Fitting a minibinder to an arginine-rich site on arsenate reductase

A surface crowded with arginines poses a chemical problem: its charged groups are comfortable in water, and a binder that covers them must compensate for the water it displaces. This site on arsenate reductase from Pseudomonadota was such a surface, built mostly from loops, and its partner was a helical minibinder of 70 residues. All structures and outcomes here were computed predictions, not measurements.

Target sequence: MSKIKATIFHNPRCSKSRKTLELLQQQDLDITTIDYLNSPPDSETLADVLERLNCSPRDIIRNNESEYTQAGLDDPSVSDRSLIEAIISYPHLLQRPIVLIGEGAAIGRPPEAVLDLLS

Starting binder: SEFAFVMRLLQKPEARKIFDRLLRKYPDDIEALIKNFISEVKKEFGKLTENQEDNIDEYLYLFGEYLAAQ

Modelled complex:
Amino acid sequence: MSKIKATIFHNPRCSKSRKTLELLQQQDLDITTIDYLNSPPDSETLADVLERLNCSPRDIIRNNESEYTQAGLDDPSVSDRSLIEAIISYPHLLQRPIVLIGEGAAIGRPPEAVLDLLS
Amino acid sequence: SEFAFVMRLLQKPEARKIFDRLLRKYPDDIEALIKNFISEVKKEFGKLTENQEDNIDEYLYLFGEYLAAQ
Repeated sequence: MSKIKATIFHNPRCSKSRKTLELLQQQDLDITTIDYLNSPPDSETLADVLERLNCSPRDIIRNNESEYTQAGLDDPSVSDRSLIEAIISYPHLLQRPIVLIGEGAAIGRPPEAVLDLLS
Repeated sequence: SEFAFVMRLLQKPEARKIFDRLLRKYPDDIEALIKNFISEVKKEFGKLTENQEDNIDEYLYLFGEYLAAQ
């Protein structure tokens, strides 16, 4: 039996991440949950996610974390490569949840947005 | 600190009163505690940014895990 595969970059402390996972579990999906805080994605994975989202690294970086300011990431001249490296080094900087289905991706903000990947 | 906003918020007497009341009302339901706390904080102190809501959510969820482990 071949289910559609879904990957979620998940933070269980985040209500939007929990609700997004709940919505996916109500679908007939083969779900892989990535605890990205403990198993950070590599640069190739992040580049693929960004391509599927059609976003820049600044669109998925959380700017309220102390690491953001301390690493000088608020400087608009900081390169995309440096922002990606910062997310890998400080996984708390990654916006969540991010869902991958097929060739697409969505940020679960609001959680229901990820269901568009199934249409 | 990643929890600086919520730690400062809970130093405010009105926010602490809200938290203590909701903890008594929802001792075993961390989702309800978080949802209602955010709602009442917005009523008392005004609008929260998405990042401020995340800060509250993550901190209180960790608190709920601590209580469950007792």

The binder initially made most of its contacts through helix 4. Glu50 formed a salt bridge with target Arg109, Asp54 with target Arg62, Arg96 and Arg109, Asp57 with target Arg18, and Glu58 with target Arg96. Each trial was made on the running best, the leading design at that point.

Trial 1 changed leucine 62 to methionine in helix 4. This form was predicted to perform on a par with the running best. Both hydrophobic side chains rested against target Arg13, and a new salt bridge from the binder's Glu65 to that arginine brought no evident benefit. Leucine stayed.

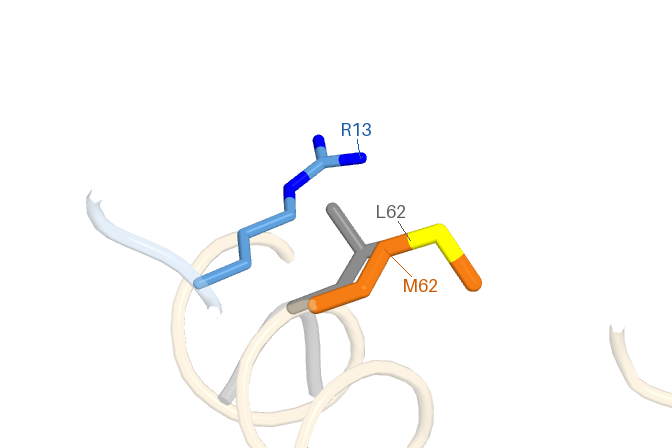
Leucine 62 to methionine beside target Arg13, with the old side chain gray, the new one orange and the target blue. Each close-up shows one of several predicted models, with close polar atoms joined by dashes; the text goes by what most predictions agree on, which may be fewer bonds.

Trial 2 changed glutamate 2 to arginine in the N-terminal loop, valine 6 to alanine in helix 1 and glycine 64 to valine in helix 4. Together they greatly enhanced predicted affinity, and all were kept. Glu2 had sat near the like charge of target Glu65. Arg2 formed a salt bridge with it and both hydrogen-bonded to and leaned on target His92, despite lying near target Arg62.

Elsewhere, binder Glu58 gained a salt bridge to target Arg13, while Asp57 lost contact with target Cys14 and Arg18, and Tyr61 with target Pro12. Positions 6 and 64 had no lasting target contact, so the charge reversal was the likeliest explanation, though it was not tested alone.

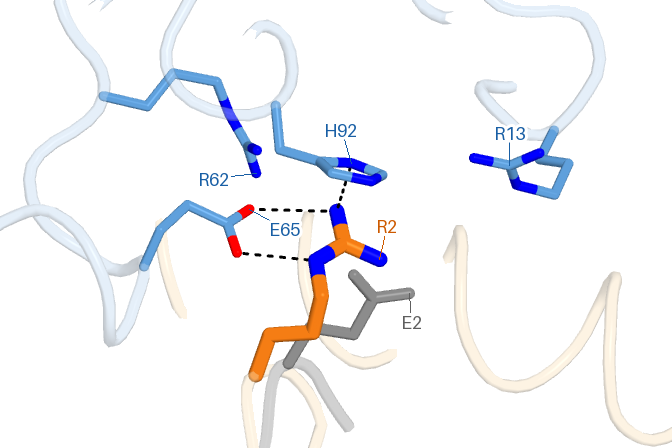
Glutamate 2 to arginine, with target Arg13, Arg62, Glu65 and His92.

Trial 3 changed arginine 2 to lysine. Carrying it, the binder formed a weaker predicted interaction than the running best. Lysine kept the positive charge but only grazed target Glu65 and His92, suggesting that the reach and flat, hydrogen-bonding guanidinium group of arginine mattered. Arginine stayed.

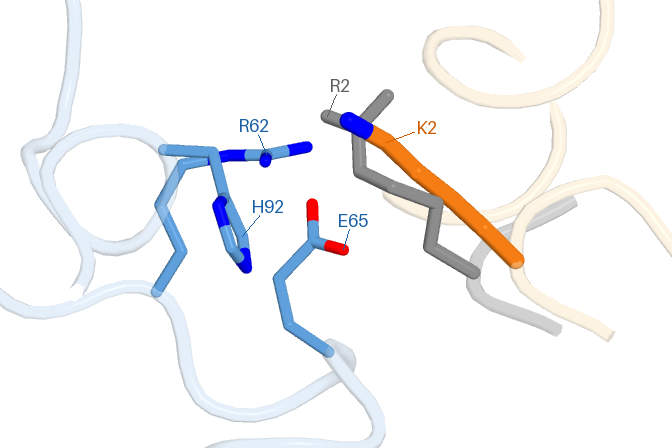
Arginine 2 to lysine, with target Arg62, Glu65 and His92.

Trial 4 changed tyrosine 66 to tryptophan in helix 4. This form was predicted to perform better than the running best and replaced it. Neither ring consistently touched the target, so the contacts did not explain the gain.

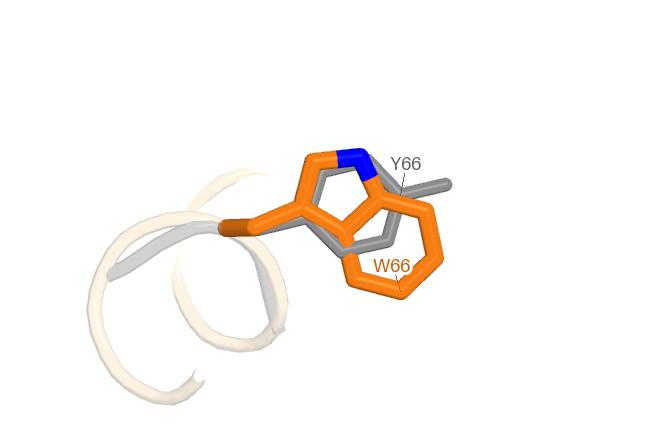
Tyrosine 66 to tryptophan, with no target residue close enough to draw.

Trial 5 changed phenylalanine 45 to tyrosine in helix 3. The substitution was about neutral for predicted affinity and was dropped. With or without the hydroxyl, the ring had no regular partner on the target.

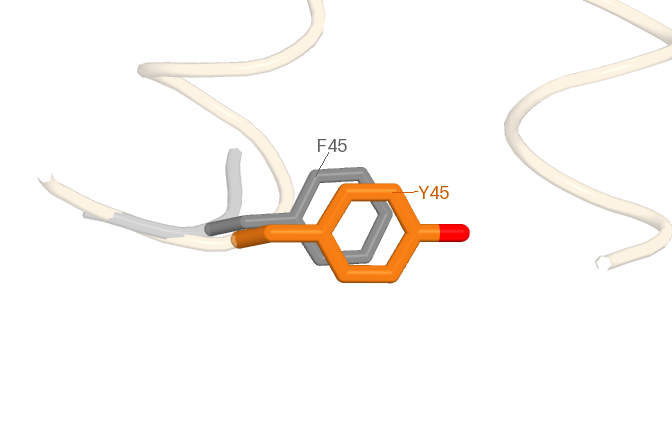
Phenylalanine 45 to tyrosine, with no target residue in range.

Trial 6 changed arginine 2 to glutamine, aspartate 54 to valine and aspartate 57 to tyrosine. The modelled interaction was far weaker than that of the running best, and the set was discarded. Asp54 had paired with target Arg62, Arg96 and Arg109, and Asp57 had hydrogen-bonded to the backbone and side chain of target Ser15. Removing those carboxylates plausibly hurt, but the variant could not be placed reliably, leaving its contacts unknown.

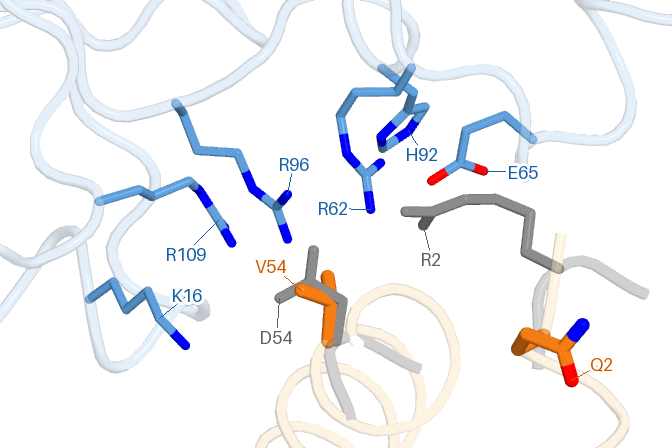
Arginine 2 to glutamine and aspartate 54 to valine, laid onto the earlier pose near target Arg62, Glu65, His92, Arg96 and Arg109.

Trial 7 changed glutamate 31 to aspartate in helix 3, with glutamate 58 to phenylalanine and tyrosine 61 to phenylalanine in helix 4. This form performed far worse in the prediction and was rejected. Glu31 had paired with target Arg18, Glu58 with target Arg96, and Tyr61 had lain against target Arg13 and Arg18. The new arrangement was uncertain, but a phenyl ring at 58 could not supply a salt bridge.

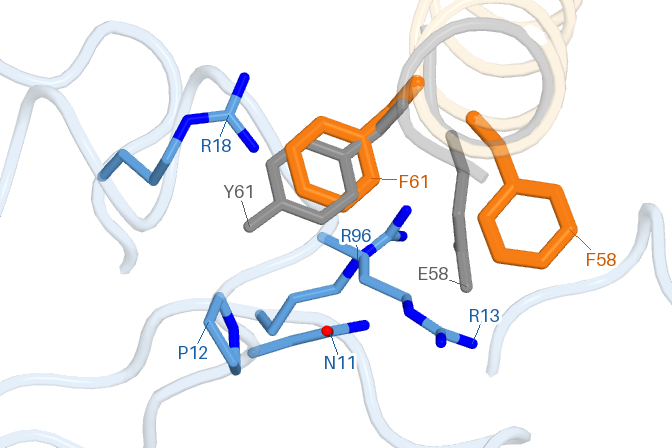
Tyrosine 61 and glutamate 58 each to phenylalanine, with target Arg13, Arg18 and Arg96.

Trial 8 changed arginine 2 to leucine, asparagine 51 to methionine and tyrosine 61 to glutamine. These substitutions sharply reduced predicted affinity and were dropped. Asn51, in helix 4, had hydrogen-bonded to target Asn63 and rested on target Asn64. No dependable complex emerged, perhaps because polar groups at 2 and 51 disappeared along with the ring at 61.

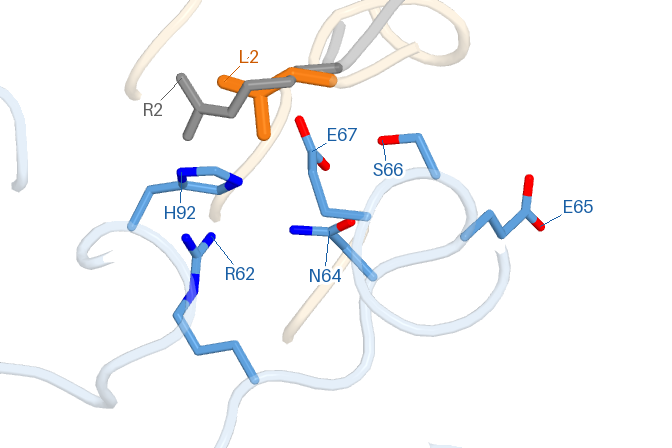
Arginine 2 to leucine, with target Arg62, Asn64, Glu65 and His92.

Trial 9 changed arginine 2 to asparagine, aspartate 54 to tyrosine and tyrosine 61 to glutamate. The computed interaction was far weaker, so the running best stood. Although the geometry was unresolved, a new acid at 61 apparently could not make up for removing Arg2, the ring and the acid that faced the target's arginine cluster.

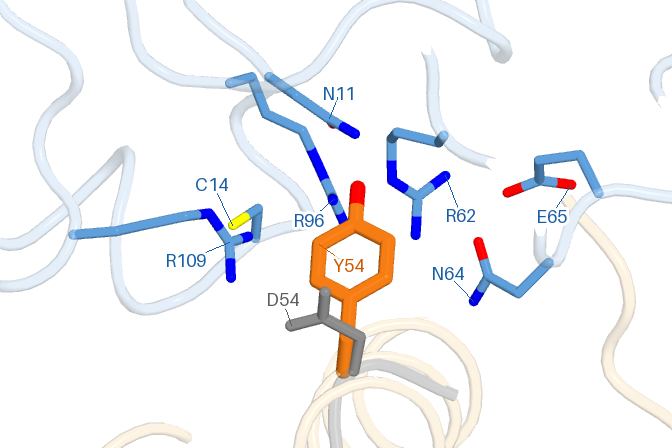
Aspartate 54 to tyrosine, laid onto the earlier pose near target Arg62, Arg96 and Arg109.

Trial 10 changed asparagine 51 to threonine, glutamate 58 to tyrosine and tyrosine 61 to tryptophan. This form was predicted to perform far worse and was set aside. It had no trustworthy placement. Losing the charge opposite target Arg96 and crowding larger rings around target Arg13 were both possible causes.

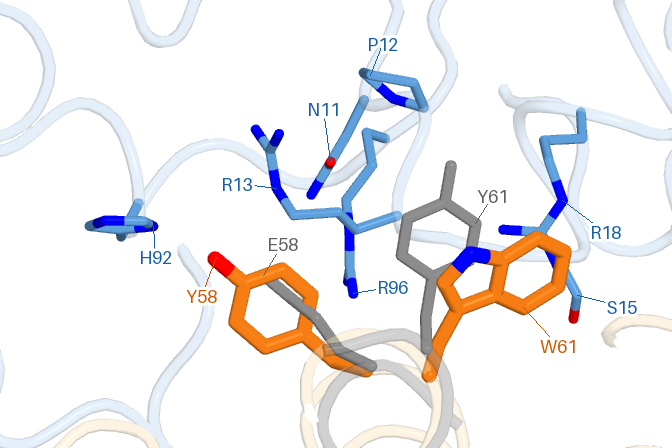
Glutamate 58 to tyrosine and tyrosine 61 to tryptophan, laid onto the earlier pose near target Arg13, Arg18 and Arg96.

Trial 11 changed only glutamate 58 to glutamine. The substitution greatly reduced predicted affinity and was rejected. Glu58 had lain along target Arg13 while pairing with target Arg96, whereas the variant found no convincing position. Because glutamine has nearly the same shape without the charge, this comparison pointed to the charge itself.

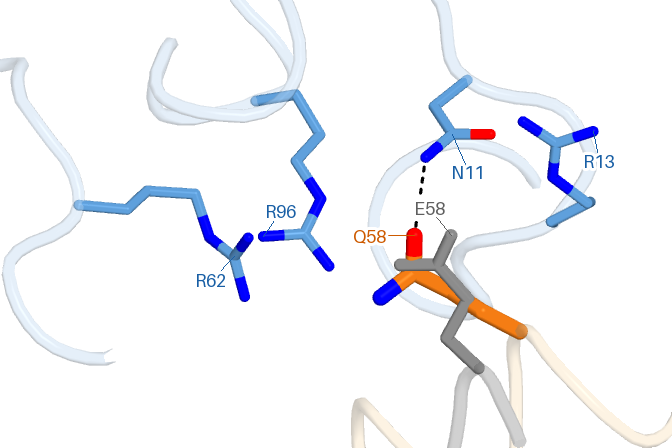
Glutamate 58 to glutamine, with target Asn11, Arg13, Arg62 and Arg96.

Trial 12 changed glutamate 31 to lysine, glutamate 58 to glutamine and tyrosine 61 to serine. Carrying these, the binder formed a far weaker modelled interaction, and none was kept. Its contacts were uncertain. Lys31 might have repelled target Arg18, but Gln58 alone had already produced a large loss.

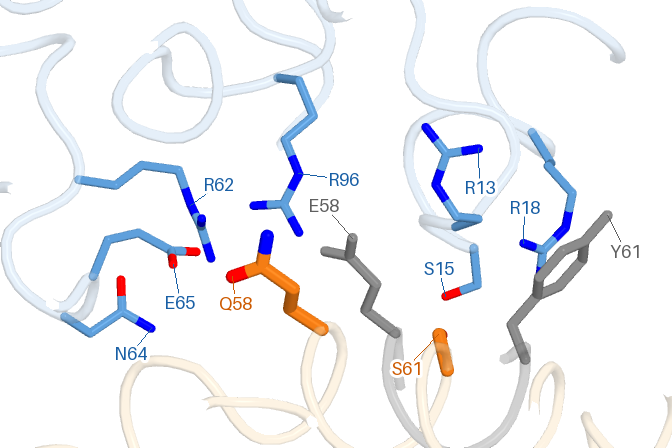
Glutamate 58 to glutamine and tyrosine 61 to serine, laid onto the earlier pose near target Arg13, Arg18 and Arg96.

Trial 13 changed arginine 2 to asparagine, glutamate 31 to asparagine and aspartate 57 to threonine. This form fared far worse in the prediction and was discarded. Neutral residues replaced the partners of target Glu65, Arg18 and Ser15, and no clear binding mode remained, suggesting that Glu58 and Asp54 needed support.

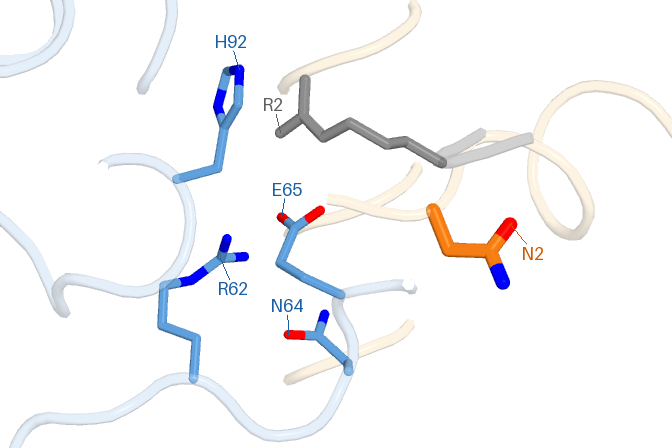
Arginine 2 to asparagine, laid onto the earlier pose near target Arg62, Glu65 and His92.

Trial 14 changed isoleucine 34 to valine in helix 3, glutamate 58 to aspartate and leucine 62 to histidine. The combination greatly reduced computed affinity and was dropped. Ile34 had only brushed target Arg18, while Glu58 and Leu62 had pressed against target Arg13. The shorter acid may have failed to reach target Arg96, but the model was too uncertain to tell.

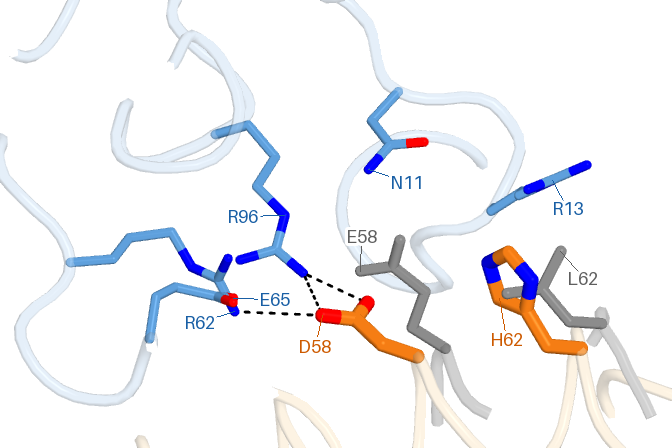
Glutamate 58 to aspartate and leucine 62 to histidine, with target Asn11, Arg13 and Arg96.

Trial 15 changed glutamate 31 to aspartate, along with phenylalanine 63 to tyrosine and alanine 69 to serine in helix 4. The predicted interaction was stronger than that of the running best, and all were carried forward. Asp31 preserved the salt bridge to target Arg18, and positions 63 and 69 made no persistent target contact, so the source of the gain was unclear.

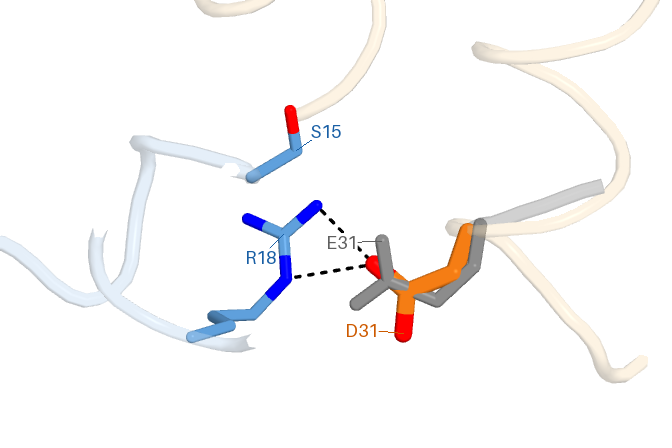
Glutamate 31 to aspartate, with target Ser15 and Arg18.

Trial 16 changed aspartate 31 to glutamate, tyrosine 63 to phenylalanine and valine 64 to glycine, all starting residues. This form was predicted to perform worse and was not kept. Position 31 still paired with target Arg18, and binder Glu65 gained a salt bridge to target Arg13, so contacts did not account for the loss. Glycine may have loosened helix 4, though its effect was not isolated.

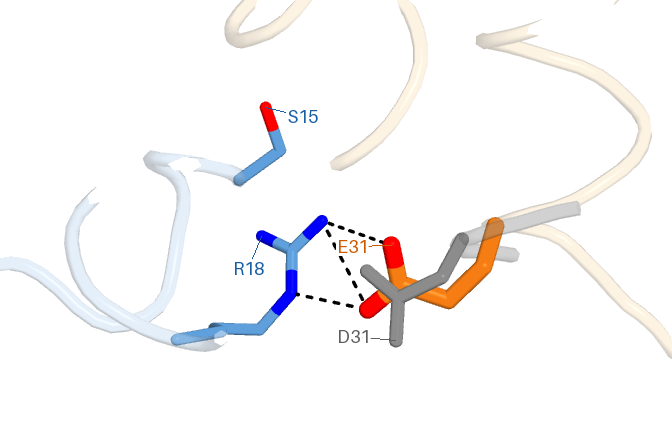
Aspartate 31 to glutamate, with target Ser15 and Arg18.

Trial 17 changed arginine 2 to glutamine, aspartate 31 to methionine and tyrosine 61 to methionine. These substitutions greatly reduced predicted affinity and were rejected. Gln2 had no stable target partner, Met31 lay against target Arg18 without a salt bridge, and binder Glu58 no longer rested on target Arg13. Met61 touched target Arg13, Ser15 and Arg18, but such packing apparently could not replace what was lost.

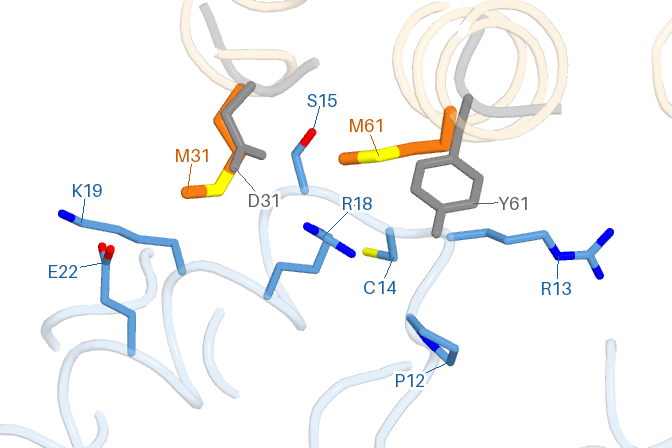
Tyrosine 61 and aspartate 31 each to methionine, with target Arg13, Ser15 and Arg18.

The best design overall came from trial 15, with a confidently modelled interface and far better predicted binding than the start. It carried the new residues Arg2, Ala6, Asp31, Tyr63, Val64, Trp66 and Ser69.

Final binder: SRFAFAMRLLQKPEARKIFDRLLRKYPDDIDALIKNFISEVKKEFGKLTENQEDNIDEYLYLYVEWLASQ

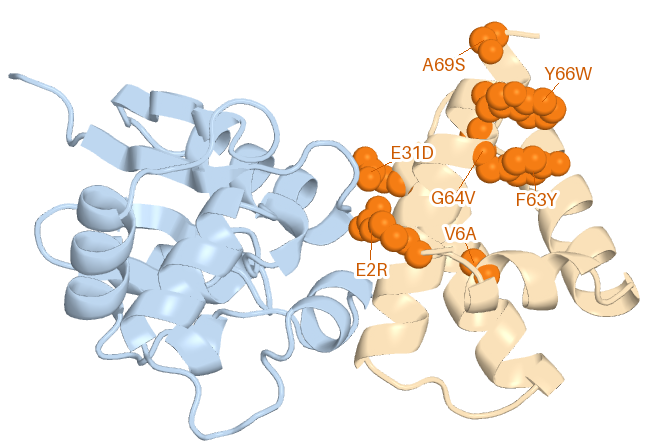
The final complex, with the target pale blue, the binder pale orange and side chains that differ from the start as orange spheres.

The predictions favored a binder that met the target's arginines with acids: Glu58 for Arg96, Asp54 for Arg96 and Arg109, Glu50 for Arg109, and Asp31 for Arg18. Around these, binder Asp57 hydrogen-bonded to target Ser15, Asn51 rested on target Asn64, and the Tyr61 ring and hydrophobic Leu62 covered target Arg13. At position 2, facing target Glu65 and His92, arginine was preferred to lysine.

Single changes supported Glu58, Arg2 and, outside the steady contacts, Trp66, while position 62 also accepted methionine. The other preferences rested on contacts or grouped changes and were less certain. Above all, the predictions argued against neutralizing Glu58, and against giving up several charged or polar contacts at once, even in exchange for hydrophobic packing.